# Mutating a minibinder against a PadR family regulator

The binder covers a mostly helical surface near the N-terminus of its target, a PadR family transcriptional regulator from an uncultured Clostridium species. Hydrophobic side chains run along this surface, flanked by acidic and basic ones.

Target sequence: MKYDDFLKESIKTNMFNKDTIFNNILDKIEEEKLNEQLSILILLLVSRKDTYGFSIINELDLLIKKKLKNKEGTIYPILHTLEDKKLITSYWVDDEIRKKYYRISKLGKSHLKDKKSIVDYLKKPNPLIYTEEFSWI

Starting binder sequence: PPPSVRPKLAIIRAILGRLYIKRYYEIIEEEEERRRRKKKKAKKKAEEEEEELAEIILSLLDLAIYVAQSPDAEEKLDRFADALRVLL

The two are predicted to dock like this:
């Protein structure tokens, strides 16, 4: 659905510059593929133990081979979406500073089972992550 | 088109055919859901979506043919095929 609207707009807006249309379409699709895999990676990280945003960002920096350009702008919307879909829940912990922790829900665990093909891809050597760092998956 | 890109165009045509079939059946299922919910204009909306789908698929094929004439066609067509597979 979202791709259909994007494709129509890109074709219409840039009909006289096909090189621009081509690059925009590919960049968008490739970005969404990365975001889908990051969503499962984040869910896997939270499923291992309750954690907070900076911890997730730091772990992803260690795991992902290609460095993300805008980590907060990429990771925060995914956490928001996962919480909106009730795949994770959050709670506050007051320590030296107040931190928002995330916990996987039963629906989140079921979602990981439904996305087994992506999980299996992430466990095998692949161009996106250091699979040795995910041996606990 | 040059002999080095003809097989890549055939691959893209196949991917687009599969994408068309996938989206077509999604449109039919959405029409049936609208009919079950007694939504007005369910058939007209499905017909509009089918026309838009055809326009999108043909535009992507035209884009592939355009890219096939560029100096780096082989790389661009490989990238295009990979991206289109994501939509499947």
């Amino acid at each position: 659905m979202k791709y259909d609207d994007f494709l129509k707009e890109s074709i219409k807006t840039n009909m006289f510059n096909k090189d621009t249309i081509f690059n925009n379409i590919l960049d968008k699709i490739e970005e969404e593929k990365l975001n889908e895999q990051l969503s499962i990676l984040i869910l896997l990280l939270v499923s291992r133990k309750d954690t907070y945003g900076f911890s997730i960002i730091n772990e992803l920096d260690l795991l992902i081979k290609k460095k993300l350009k805008n980590k907060e702008g990429t990771i925060y919307p995914i956490l928001h979406t996962l919480e909106d879909k009730k795949l994770i829940t959050s709670y506050w912990v007051d320590d030296e500073i107040r931190k928002k922790y995330y916990r996987i829900s039963k629906l989140g665990k079921s979602h990981l089972k439904d996305k087994k093909s992506i999980v299996d891809y992430l466990k095998k050597p692949n161009p996106l992550i250091y699979t040795e760092e995910f041996s606990w998956i | 088109p040059p002999p080095s890109v003809r097989p890549k165009l055939a691959i893209i045509r196949a991917i687009l055919g599969r994408l068309y079939i996938k989206r077509y059946y999604e449109i039919i299922e959405e029409e049936e859901e609208r009919r079950r919910r007694k939504k007005k204009k369910a058939k007209k909306k499905a017909e509009e979506e089918e026309e838009e789908l055809a326009e999108i698929i043909l535009s992507l094929l035209d884009l592939a043919i355009y890219v096939a004439q560029s100096p780096d066609a082989e790389e661009k067509l490989d990238r295009f095929a990979d991206a289109l597979r994501v939509l499947l």

The 88-residue minibinder meets the target mainly through its second and third helices. All structures and effects described here come from a structural model, so they are plausible predictions that no experiment has checked. Each trial mutates the current lead, at first the starting binder, and is compared with it. Mutated residues always belong to the binder.

## Trial 1: glycine in place of Ser59

Ser59, in helix 2, rests against the target's Ile11. What happens when its side chain is removed?

Result: Predicted affinity rises, and the Gly59 design becomes the current lead. Glycine only grazes Ile11, but the binder's Leu60 now packs there, and its Glu55 forms a salt bridge with the target's Lys12. Removing a polar hydroxyl from beside a hydrophobic residue may let the helix settle more favorably.

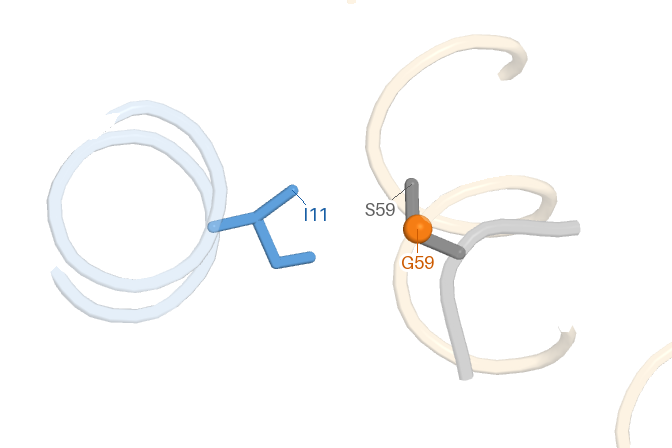
Glycine in place of Ser59 beside the target's Ile11, with the old side chain gray, the new one orange and target residues blue. In every panel, a dashed line is a polar contact in that particular model; only those that persist from model to model count as bonds in the text.

## Trial 2: leucine in place of Asp62

Asp62, in helix 2, forms a salt bridge with the target's Lys18. How does a hydrophobic side chain fare here?

Result: Leucine is predicted to weaken binding sharply, and the model finds no reliable placement for the binder. Leucine cannot pair with lysine's positive charge, which probably accounts for the loss.

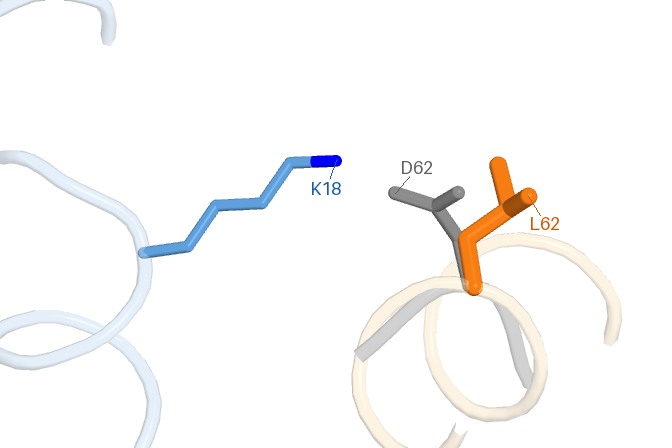
Leucine in place of Asp62, overlaid on the earlier pose, with the target's Lys18.

## Trial 3: glutamine in place of Asp62

Glutamine is polar but neutral. What follows when it replaces the aspartate paired with the target's Lys18?

Result: The predicted loss is large, again without a dependable bound structure. Taken together, the two substitutions suggest that the negative charge matters and that polarity alone is not enough.

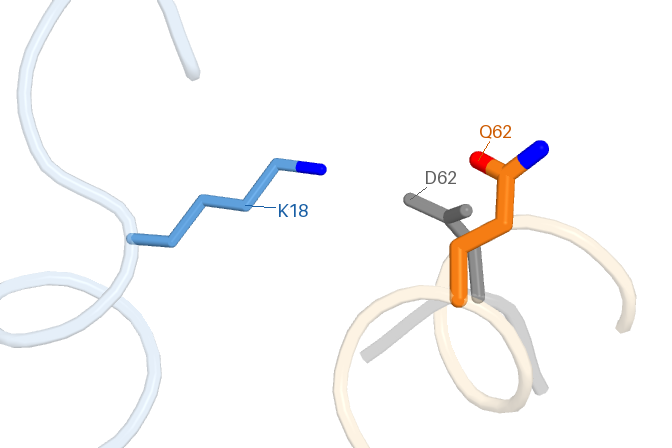
Glutamine in place of Asp62, with the target's Lys18.

## Trial 4: isoleucine in place of Leu60

Leu60, in helix 2, packs against the target's Ile11. What does swapping it for an isomer do?

Result: Predicted affinity falls steeply, and the binder's position becomes uncertain. Isoleucine branches closer to the backbone, so it may fit this space or the helix less well despite being similarly hydrophobic.

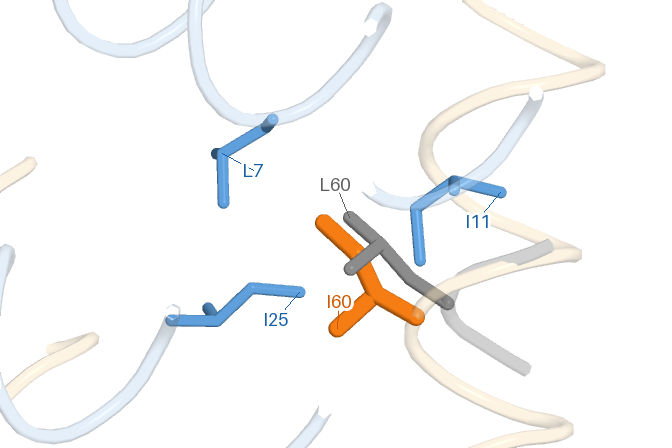
Isoleucine in place of Leu60, with the target's Leu7, Ile11 and Ile25.

## Trial 5: glutamate in place of Ile56

Ile56, in helix 2, lies against the target's Asp4, Leu7 and Lys8. How does an acid fare among these mixed neighbors?

Result: Glutamate is predicted to diminish binding greatly, leaving no trustworthy model of the complex. Although Lys8 offers an opposite charge, burying a carboxylate against Leu7 and near Asp4 is probably too costly.

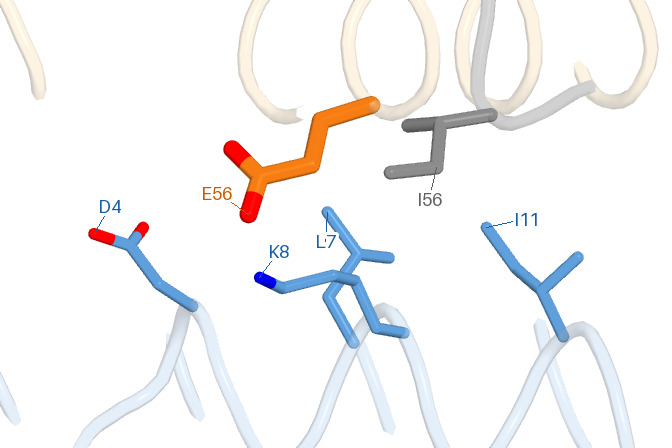
Glutamate in place of Ile56, with the target's Asp4, Leu7, Lys8 and Ile11.

## Trial 6: phenylalanine in place of Leu87

Leu87, near the end of helix 3, touches the target's Tyr3 and Ile29. What does an aromatic ring do here?

Result: It brings a large predicted loss. Phe87 leaves Tyr3 and only brushes the target's Ile29, Glu32, Lys33 and Glu36. The binder also loses the hydrogen bond from its Tyr66 to the target's Asp19, along with packing of its Arg79 on the target's Glu30 and its Val86 on Ile29. The ring seems too bulky for leucine's niche.

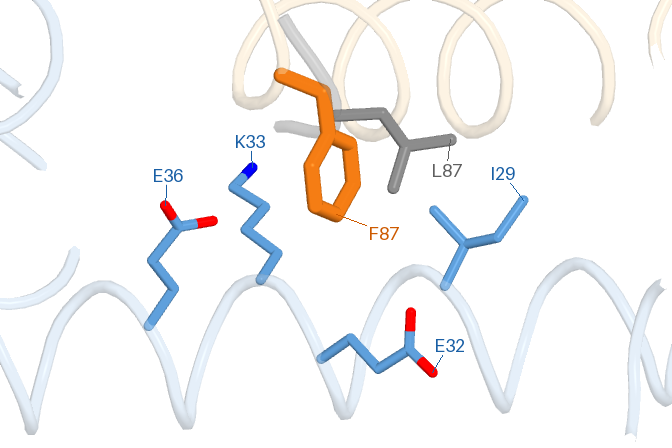
Phenylalanine in place of Leu87, with the old binder overlaid on the new pose, near the target's Ile29, Glu32, Lys33 and Glu36.

## Trial 7: leucine in place of both Ile15 and Ala83

Ile15, in helix 1, makes no lasting target contact, while Ala83, in helix 3, sits against the target's Leu26 and Ile29. What is the combined effect?

Result: The pair is predicted to weaken binding severely, and no convincing binding arrangement emerges. Leu83 may crowd the interface, or Leu15 may disturb the binder's fold; this trial cannot separate the two.

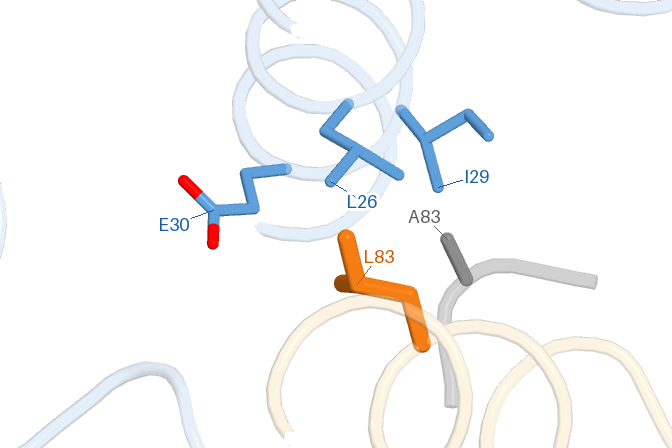
Leucine in place of Ala83, with the target's Leu26, Ile29 and Glu30.

## Trial 8: valine in place of Glu52 and methionine in place of Glu55

In helix 2, Glu52 packs and forms a salt bridge with the target's Lys8, while Glu55 pairs with its Lys12. What happens when both become nonpolar?

Result: Predicted affinity is essentially unchanged, and the current lead stays. Val52 packs on Lys8, and Met55 on both lysines. Contact with the lysines' hydrocarbon stems may offset the lost salt bridges, though neither mutation is tested alone.

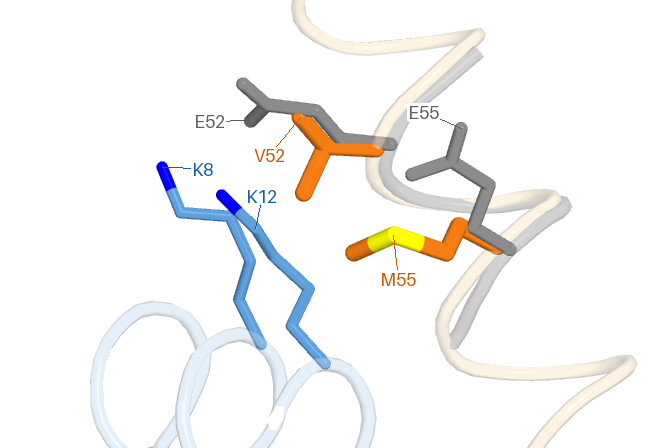
Valine in place of Glu52 and methionine in place of Glu55, with the target's Lys8 and Lys12.

## Trial 9: tyrosine in place of Lys76

Lys76, in helix 3, lies against the target's Phe22. How does an aromatic neighbor for that ring compare?

Result: Predicted affinity drops a long way, and the model cannot place the binder with confidence. A flexible lysine may follow the surface of Phe22 where a rigid ring cannot.

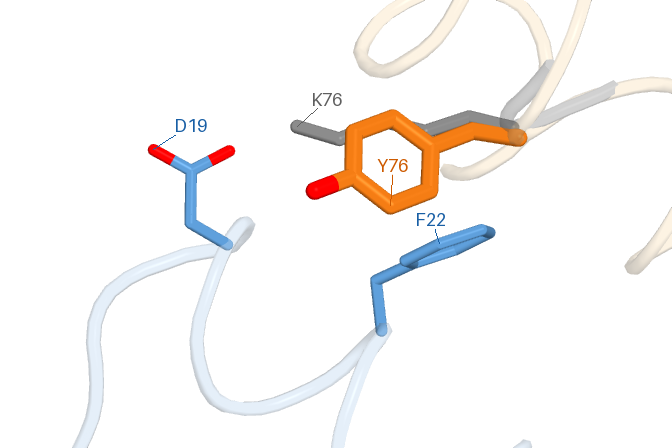
Tyrosine in place of Lys76, overlaid on the earlier pose, with the target's Asp19 and Phe22.

## Trial 10: arginine in place of Glu52

Glu52 packs against the target's Lys8 and pairs with its charge. What does reversing the binder's charge here do?

Result: Arginine is predicted to diminish binding drastically, with no reliable bound structure. Since neutral valine is tolerated alongside Met55, repulsion from Lys8 is a likelier cause than the missing salt bridge alone.

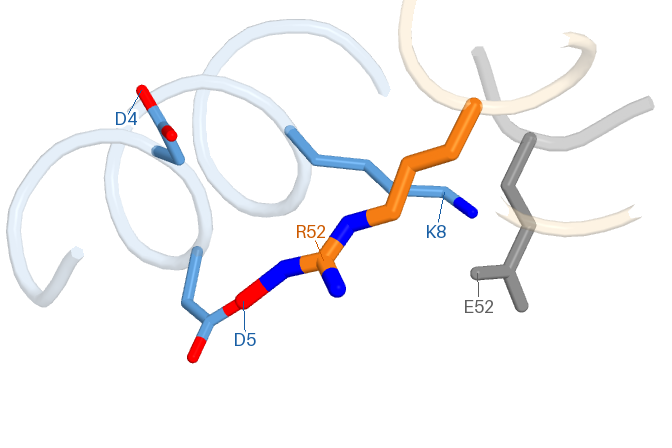
Arginine in place of Glu52, with the target's Asp4, Asp5 and Lys8.

## Trial 11: phenylalanine in place of Leu63

Leu63, in helix 2, packs on the target's Lys18. What comes of a larger hydrophobic side chain here?

Result: A heavy predicted loss follows, and the binder's placement is left in doubt. The space near the middle of the interface may be too tight for a ring.

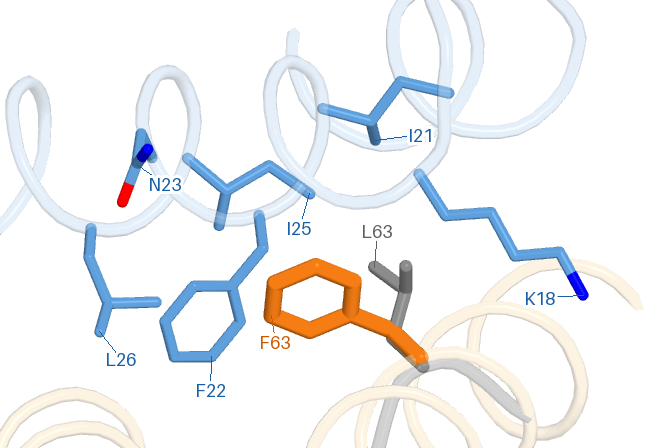
Phenylalanine in place of Leu63, overlaid on the earlier pose, with target residues including Lys18, Ile21 and Phe22.

## Trial 12: tyrosine in place of Val86

Val86, near the end of helix 3, touches the target's Ile29 and Lys33. How does a larger, hydroxyl-bearing side chain fare?

Result: Tyrosine is predicted to boost binding, and Tyr86 joins Gly59 in the current lead. It keeps both contacts, reaches the target's Glu32 and Glu36, and hydrogen-bonds to Glu36. This edge of the site apparently has room for a ring and offers a partner for its polar tip.

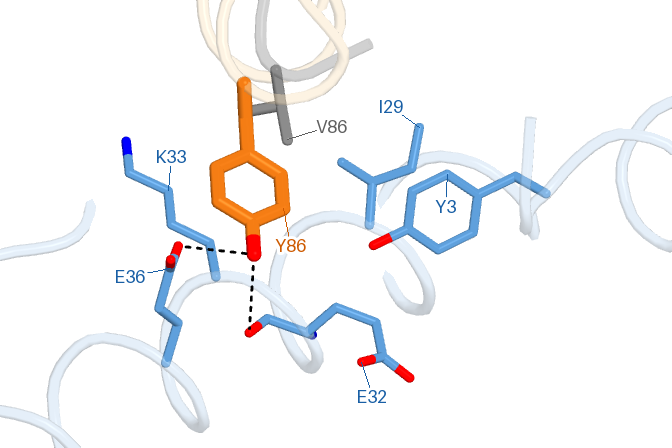
Tyrosine in place of Val86, with target residues including Ile29, Glu32, Lys33 and Glu36.

## Trial 13: methionine in place of Glu50

Glu50, in helix 2, has no consistent contact with the target. What effect does methionine have there?

Result: Predicted affinity falls markedly, although Met50 makes no consistent contact either. The binder's Leu60 gains the target's Ile25, but its Glu52, Arg79 and Phe80 stop packing on the target's Lys8, Glu30 and Leu26, respectively. The effect looks indirect, and the contacts do not reveal how it arises.

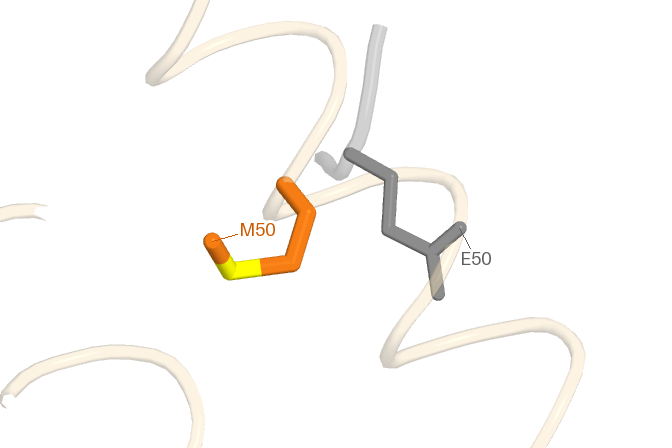
Methionine in place of Glu50, with no target residue close enough to draw.

## Trial 14: leucine in place of Glu49 and isoleucine in place of Leu87

Glu49, in helix 2, makes no sustained target contact, while Leu87 packs on the target's Tyr3 and Ile29. How do these mutations fare together?

Result: The pair is predicted to strengthen binding, and both enter the current lead. Leu49 stays off the target, Ile87 keeps the same partners, and the binder's Arg79 stops packing on the target's Glu30. These contacts do not explain the gain, and neither mutation can be credited alone.

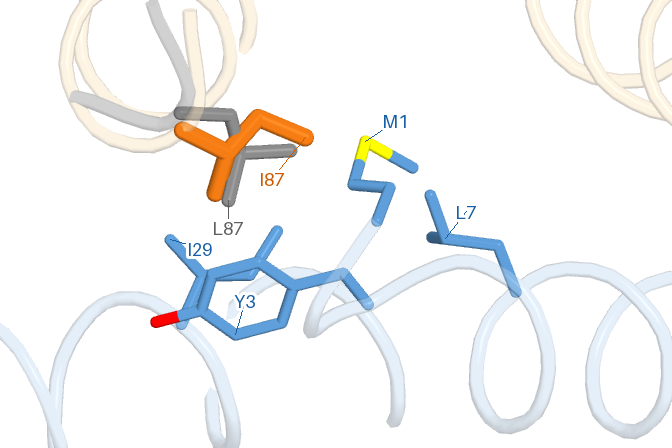
Isoleucine in place of Leu87, with the target's Met1, Tyr3, Leu7 and Ile29.

## Trial 15: tyrosine in place of Leu63

In the current lead, Leu63 touches the target's Lys18, Ile21 and Phe22. What does a ring with a hydroxyl do here?

Result: Tyrosine is predicted to weaken binding substantially. It packs on Lys18 and Phe22 and hydrogen-bonds to their backbone, but loses Ile21. As with phenylalanine, the ring probably fits poorly, and new hydrogen bonds do not make up for that.

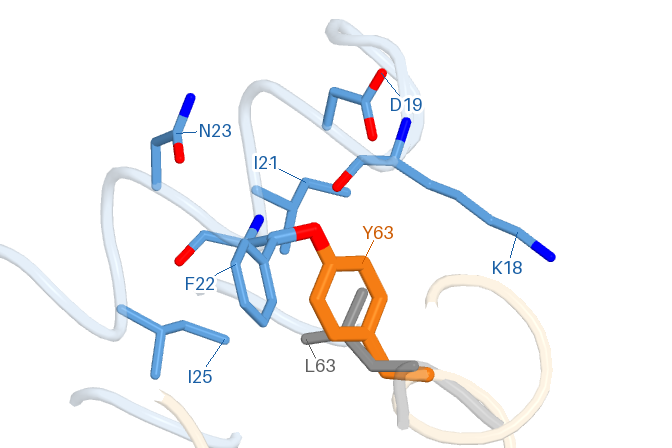
Tyrosine in place of Leu63, with target residues including Lys18, Ile21 and Phe22.

## Trial 16: alanine in place of Ile87

Ile87 contacts the target's Tyr3 and Ile29. What happens when it shrinks to a methyl group?

Result: Predicted affinity falls, though less than with phenylalanine earlier. Ala87 still touches Tyr3 but no longer reaches Ile29. A medium-sized aliphatic side chain seems best suited to span the two.

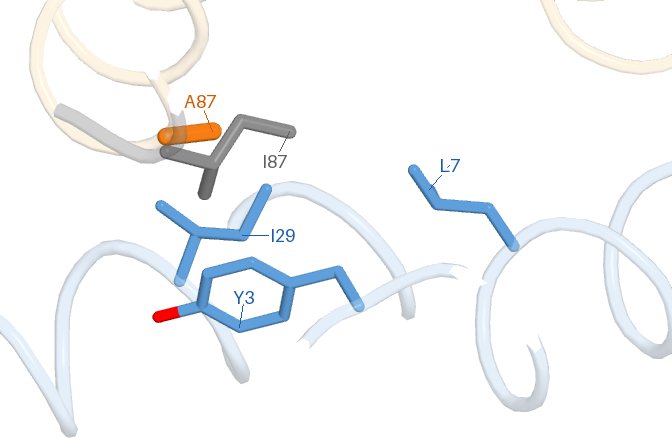
Alanine in place of Ile87, with the target's Tyr3, Leu7 and Ile29.

## Trial 17: leucine in place of Arg79

Arg79, in helix 3, packs on the target's Leu26 and forms salt bridges with its Asp27 and Glu30. How does a purely hydrophobic residue compare?

Result: There is a major predicted loss. Leu79 keeps Leu26, but the salt bridges vanish, the binder shifts, and its Phe80 loses contact with Leu26. Arginine's charge likely helps hold this helix in position.

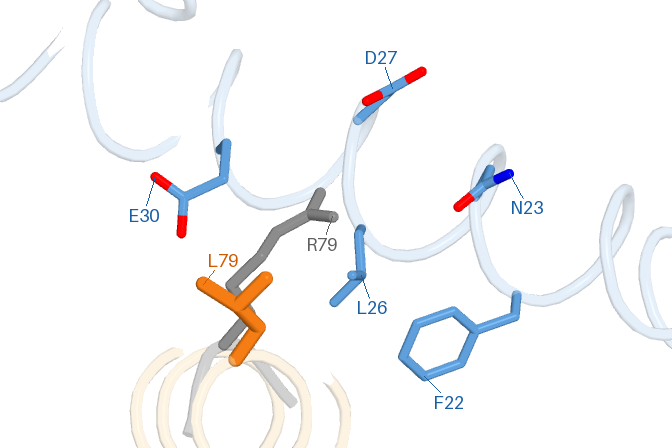
Leucine in place of Arg79, with target residues including Leu26, Asp27 and Glu30.

## Trial 18: alanine in place of Gly59

Gly59 makes only glancing contact with the target's Ile11. What does adding a methyl group do?

Result: Predicted binding holds about steady, and the current lead keeps glycine. Ala59 packs on Ile11 while the binder's Leu60 loses that contact, apparently an even trade. This suggests that serine's drawback is its hydroxyl rather than simply having a side chain.

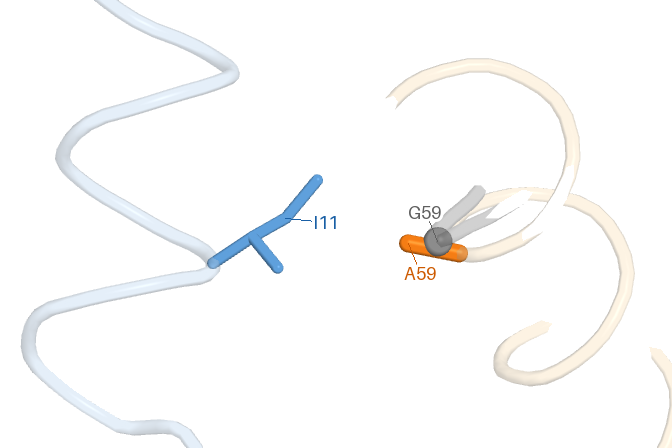
Alanine in place of Gly59, with the target's Ile11.

## The final design

The best design comes from trial 14 and carries Leu49, Gly59, Tyr86 and Ile87. It shows a large predicted gain over the starting binder, and its interface is modelled with confidence.

Final binder sequence: PPPSVRPKLAIIRAILGRLYIKRYYEIIEEEEERRRRKKKKAKKKAEELEEELAEIILGLLDLAIYVAQSPDAEEKLDRFADALRYIL

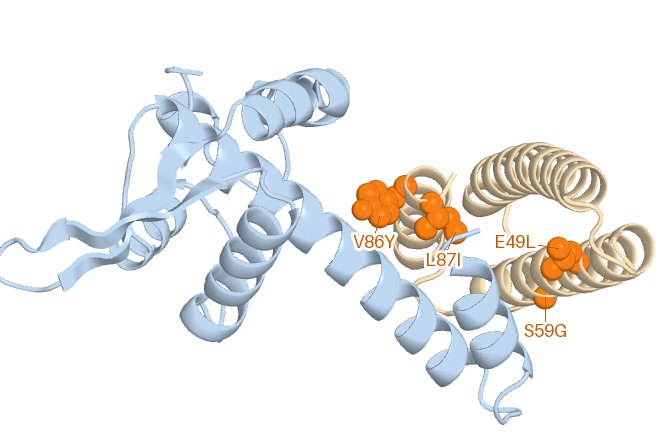
The final complex, with the target pale blue, the binder pale orange and side chains that differ from the start as orange spheres.

## What this target wants from a binder

The predictions favor closely fitted aliphatic side chains along the target's hydrophobic stripe. The binder's Ile56 and Leu60 cover the target's Leu7 and Ile11, its Leu63 meets the target's Lys18, Ile21 and Phe22, and isoleucine or leucine at 87 spans the target's Tyr3 and Ile29. Glycine or alanine suits position 59. The binder's Val67, Phe80, Ala83 and Tyr66 also contribute contacts, but none is varied alone.

Along the flanks, the predictions favor an acid at binder position 62 for the target's Lys18, arginine at 79 for its Asp27 and Glu30, lysine at 76 against its Phe22, and tyrosine at 86 reaching its Glu36. Positions 52 and 55 accept either the two glutamates or the valine and methionine pair.

They disfavor rings at binder positions 63, 76 and 87, alanine at 87, isoleucine at 60, an acid at 56, a positive charge at 52, and loss of charge at 62 or 79. Methionine at 50 is also disfavored, so even positions away from the target call for care.